Designing a minibinder for a phosphate transport regulator

How does a small protein cover a surface where oily side chains lie among charged and polar ones? Burying hydrocarbon is generally favorable, but a polar group stripped of water needs a new partner. This mostly helical site on a phosphate transport regulator from Gammaproteobacteria poses that problem to an 80-residue minibinder, which meets it with two helices.

Target sequence: MAMNNILGLFAHSPLKPLQKHSEKVTECSDLLIPFFQTTFSKNWEQAEEKRLEISQCEREADSLKREIRLKLPRGLFLPIDRTDLLELVTQQDKLANYAKDIAGRMIGRQFWYS

Starting binder: MRIHAVIELKRQVPNLLSDYLNNGGGADISTVERFVEAVKAVHRLFKLFLDDADDDDDDDEEEEEELEEEAIAALRRARD

Every structure and binding effect here is computed rather than measured. Mutations are always in the binder, and each variant is made from, and compared with, the running best.

Is V13L affinity-enhancing, affinity-reducing or affinity-neutral?

Prediction: Affinity-enhancing. On the binder's first helix, valine and leucine both rest against target L95. Leucine's extra carbon probably fills this hydrophobic spot more fully. V13L joins the running best.

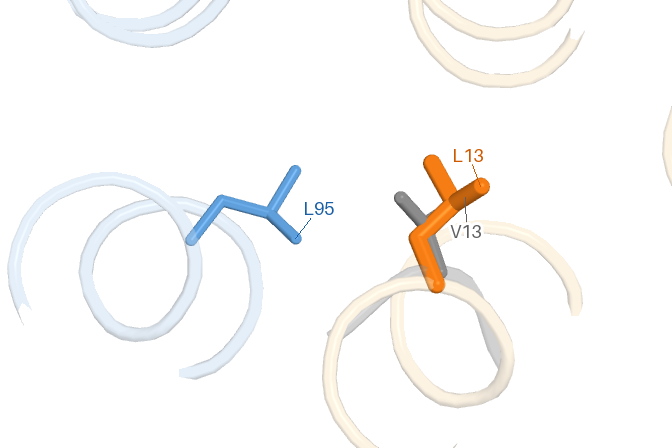
V13L beside target L95, with the old side chain gray, the new one orange and the target blue. These views use one predicted model apiece and draw its polar contacts as dashes; the description keeps to bonds found in a majority of the models.

What is the expected binding outcome of F46N?

Prediction: Probably unchanged binding. On the second helix, phenylalanine lies against target L18, S22 and L88, whereas asparagine only hydrogen-bonds to S22. That bond and small adjustments elsewhere may offset the lost packing. The binder keeps F46.

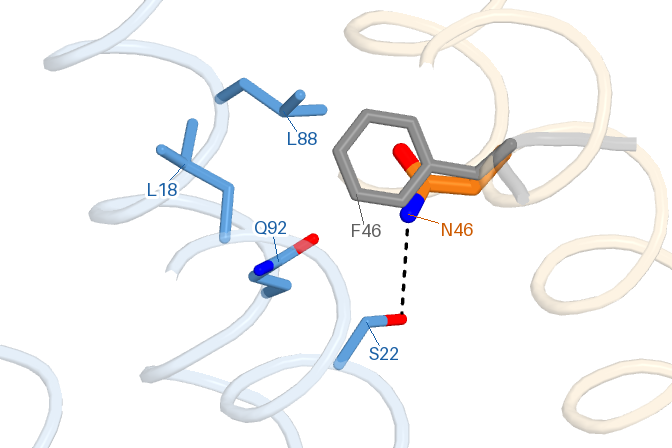
F46N with target L18, S22, L88 and Q92.

What does K10R+L21M do to affinity for the target?

Prediction: Lowers it. On the first helix, arginine preserves hydrogen bonds to target S22 and Q92 but loses L88, while methionine keeps target I102 and adds M106. Either mutation could be responsible, and neither is kept.

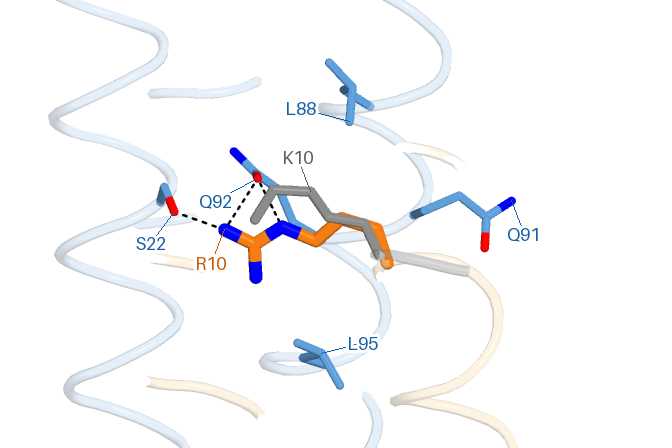
K10R with target S22, L88 and Q92.

How would you categorise I3R?

Prediction: Affinity-reducing. Isoleucine, early in the first helix, nestles against target I80, D84 and L88. Arginine finds no lasting partner and the binder shifts, suggesting that this hydrophobic contact helps seat the helix. I3 stays.

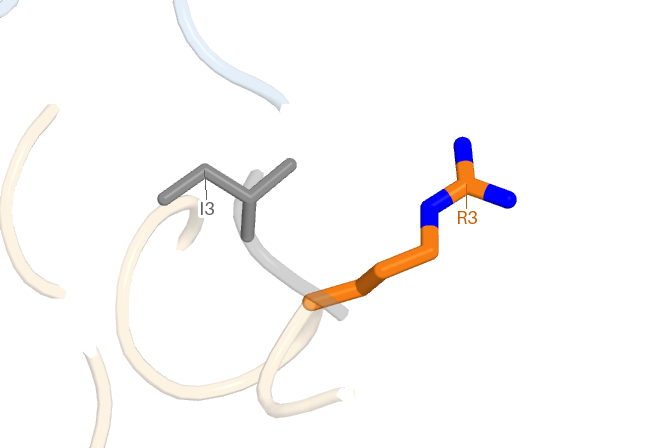
I3R, with the old binder laid onto the new pose.

What should we expect from K10Y?

Prediction: Probably unchanged binding. Tyrosine reproduces lysine's hydrogen bonds to target S22 and Q92, retains L88 and also reaches L95. A positive charge seems dispensable here, though K10 remains.

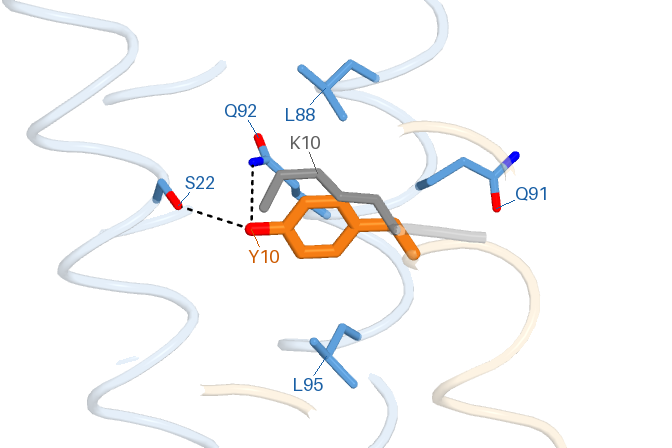
K10Y with target S22, L88, Q92 and L95.

What does L21A do to affinity?

Prediction: Lowers it. Leucine touches target I102, but alanine makes no stable contact, and the binder moves. The first helix seems to need an anchor at this end too, so L21 stays.

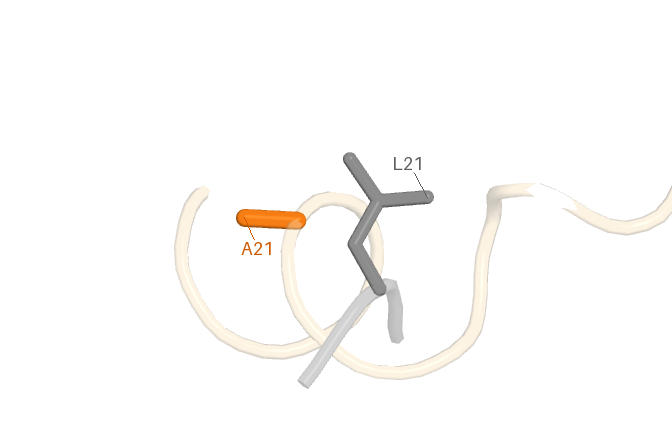
L21A, with the old binder laid onto the new pose.

Is R11K enhancing, reducing or neutral?

Prediction: Affinity-neutral. From the first helix, either side chain forms a salt bridge with target E87 and leans on Q91. Both are long and positive, which probably makes them interchangeable. R11 is retained.

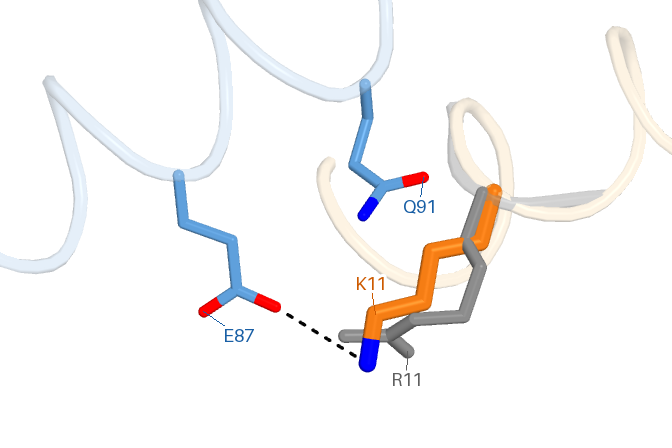
R11K with target E87 and Q91.

What is the expected outcome of I29F?

Prediction: Probably diminished binding. This second-helix position keeps target I33, F36 and Q37 and gains F40, but binder V32 loses target I33. The rigid ring may disturb neighboring packing, so reaching more residues need not help. The mutation is dropped.

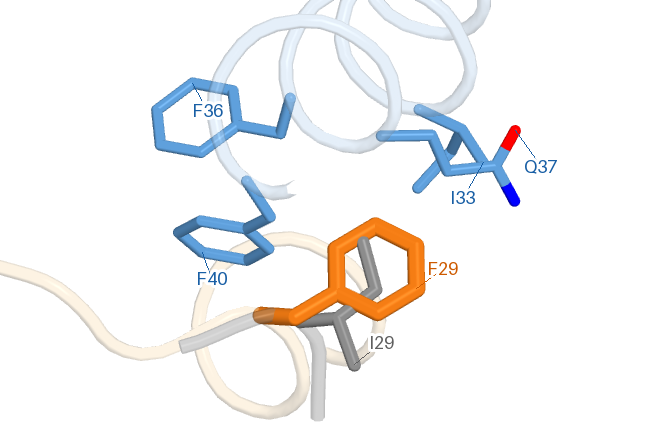
I29F with target I33, F36, Q37 and F40.

How does A27V+E33D affect affinity?

Prediction: Leaves it about the same. Loop position 27 grazes target F40 instead of F36, and the shorter aspartate on the second helix only brushes target I33, where glutamate rests against it. These contacts appear peripheral, and neither mutation is kept.

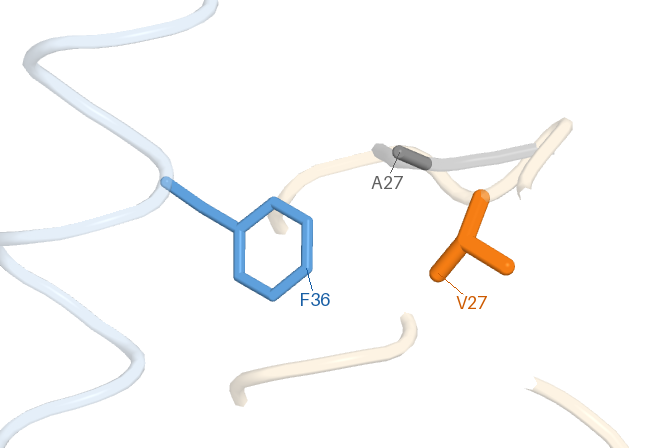
A27V beside target F36.

Which category fits K10E+I29M?

Prediction: Affinity-neutral. Glutamate keeps target L88 and the hydrogen bond to Q92, but loses the bond to S22. Methionine adds target F40 to isoleucine's contacts. The mutations may each be tolerated or may cancel out, and the running best stands.

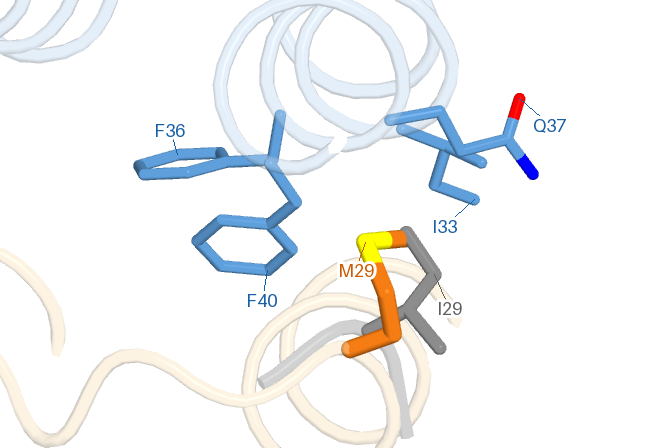
I29M with target I33, F36, Q37 and F40.

What outcome do you expect for I3T?

Prediction: Probably diminished binding. Threonine touches target P79 in place of I80, D84 and L88, and the binder shifts. As with arginine, a more polar residue seems unable to hold isoleucine's place. I3 stays.

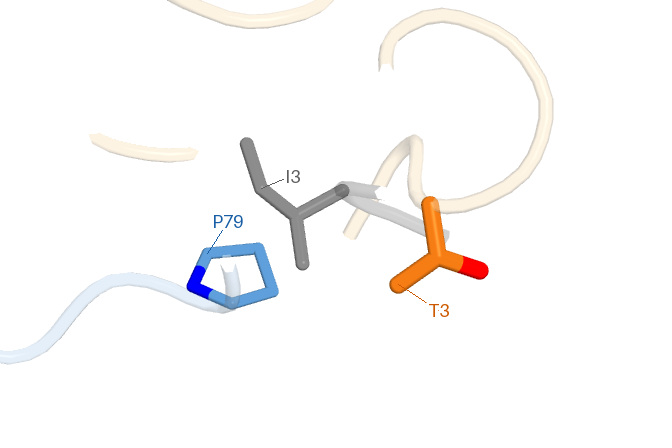
I3T near target P79, with the old binder laid onto the new pose.

What does I29L+F35M do to affinity?

Prediction: Raises it. Leucine keeps target Q37 and trades I33 and F36 for F40. Further along the second helix, methionine gives up phenylalanine's contact with target L95, while binder Y20 now meets target F36 and I102. This repacking may explain the gain, but neither mutation can be credited alone. Both join the running best.

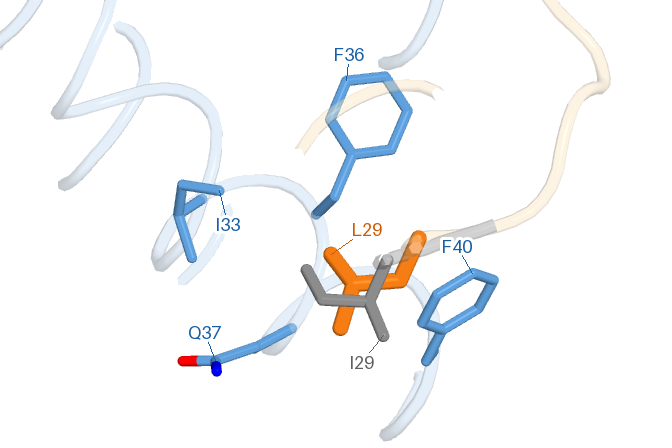
I29L with target I33, F36, Q37 and F40.

How would you classify S18A?

Prediction: Affinity-neutral. Serine and alanine both sit against target Y98 from the first helix, so the hydroxyl appears to add little in this design. The binder keeps S18.

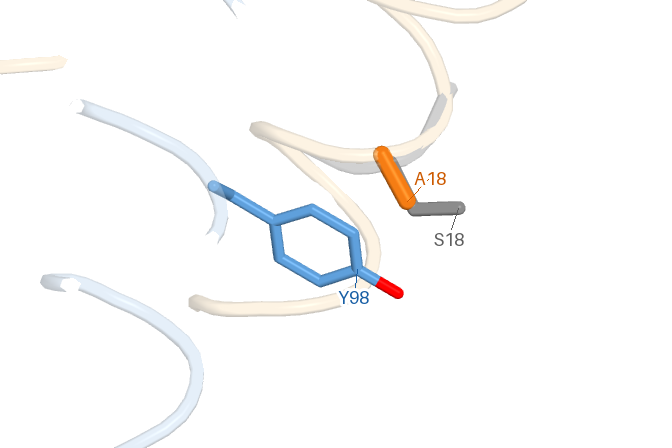
S18A beside target Y98.

What is the likely outcome of L29K?

Prediction: Probably greatly diminished binding. Leucine lies against target Q37 and F40, whereas the lysine variant cannot be placed reliably. A charge in this largely hydrophobic patch is a plausible cause. L29 stays.

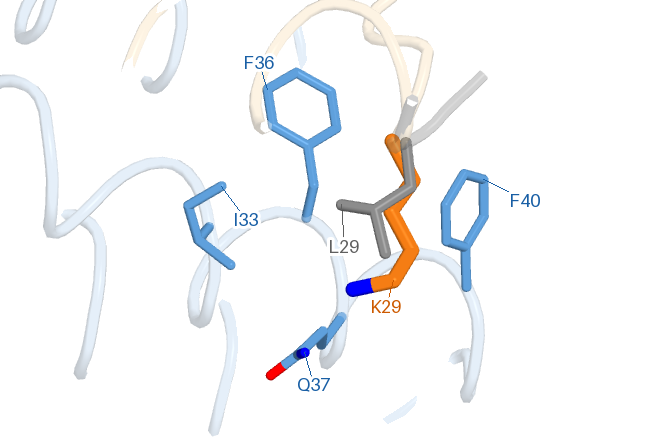
L29K laid onto the earlier pose, with target I33, F36, Q37 and F40.

What happens to affinity with D28V+E33P?

Prediction: It falls sharply. Beforehand, binder loop residue D28 skims target F40 and binder E33 touches target I33; afterwards, no dependable bound arrangement emerges. Proline lacks a backbone hydrogen-bond donor and may disrupt the second helix, although its effect cannot be separated from valine's. Both are dropped.

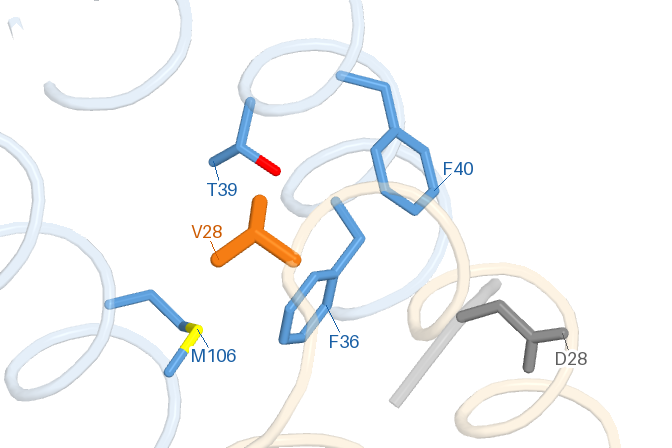
D28V laid onto the earlier pose, with target F36, T39, F40 and M106.

Is L17E enhancing, reducing or neutral?

Prediction: Strongly affinity-reducing. This first-helix leucine sits among target L95, Y98 and I102. With glutamate the binder's placement becomes uncertain, probably because burying a carboxylate there is costly. L17 stays.

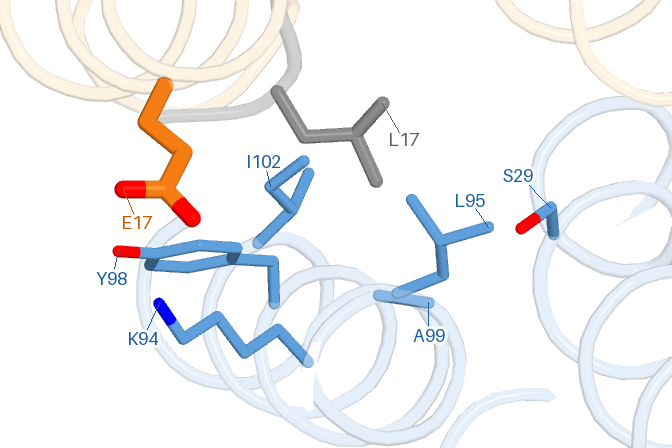
L17E laid onto the earlier pose, with target L95, Y98 and I102.

What should we expect from A53F?

Prediction: Probably unchanged binding. Alanine, far along the second helix, scarcely reaches target L15, while phenylalanine covers L15, P79 and I80. The contacts do not explain why this brings no gain. A53 remains.

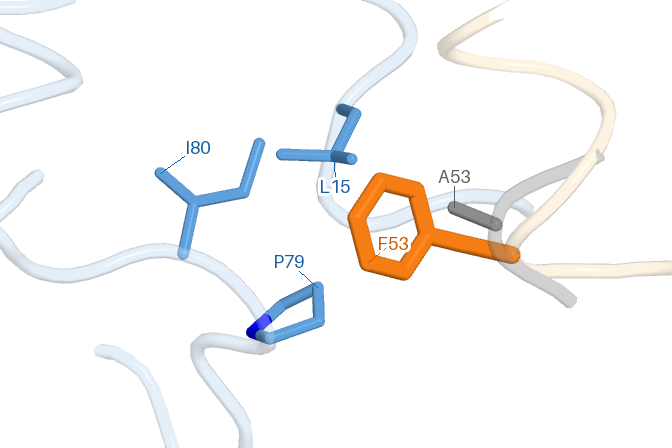
A53F with target L15, P79 and I80.

What does I7L+H43Y do to affinity?

Prediction: Lowers it greatly. On the first helix, leucine keeps target D84 and L88 and adds E87. On the second, tyrosine stays against target S22 and E23 but loses histidine's hydrogen bond to S22. That loss, the larger ring or leucine's different branching could each matter. Neither mutation is kept.

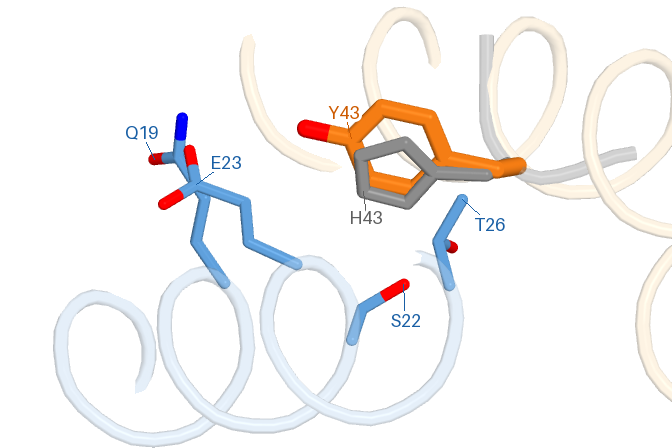
H43Y with target Q19, S22, E23 and T26.

Which category fits P14V?

Prediction: Affinity-enhancing. Both residues contact target Q91, K94, L95 and Y98, but valine restores a backbone hydrogen-bond donor, which may let the first helix settle better. Binder I3 gains target L88, binder I7 gains target E87, and binder S18 hydrogen-bonds to target Y98, although binder K10 loses its bond to target S22. P14V joins the running best.

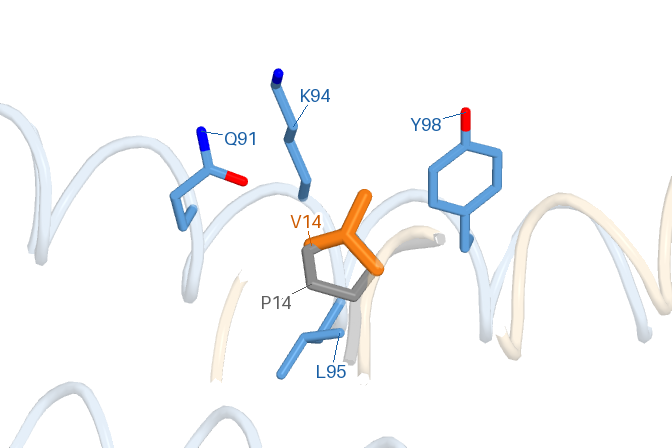
P14V with target Q91, K94, L95 and Y98.

The best design overall carries V13L+P14V+I29L+F35M. It is predicted to bind far better than the start, with a confidently modelled interface.

Final binder: MRIHAVIELKRQLVNLLSDYLNNGGGADLSTVERMVEAVKAVHRLFKLFLDDADDDDDDDEEEEEELEEEAIAALRRARD

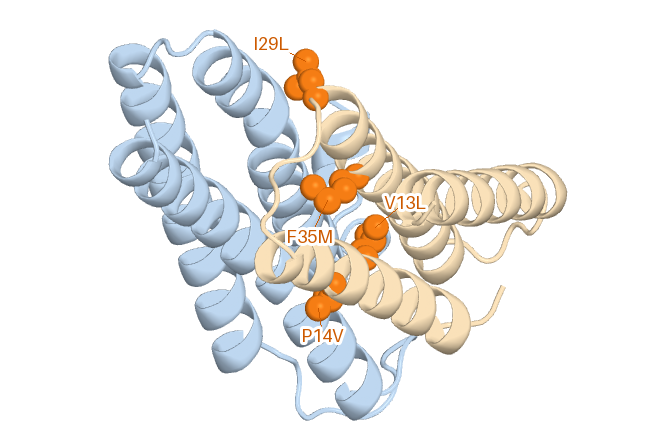
The final complex, with the target pale blue, the binder pale orange and the mutated side chains as orange spheres.

So what does this target want? The predictions favor a hydrophobic stripe along the binder's first helix: isoleucine at 3 against target I80 and L88, leucine at 13 and valine at 14 around target L95, and leucines at 17 and 21 against target Y98 and I102. On the second helix, they favor leucine at 29 beside target F40, in combination with methionine at 35.

Polar contacts look more forgiving. Binder position 11 accepts arginine or lysine opposite target E87, and position 10 accepts lysine or tyrosine bonding to target Q92. Histidine at 43, bonded to target S22, seems worth keeping, though it is never tested alone.

The predictions argue against polar residues at 3, glutamate at 17, alanine at 21, lysine or phenylalanine at 29 and, less certainly, proline within either helix. They favor a snug fit on the hydrophobic patches over simply touching more of the target.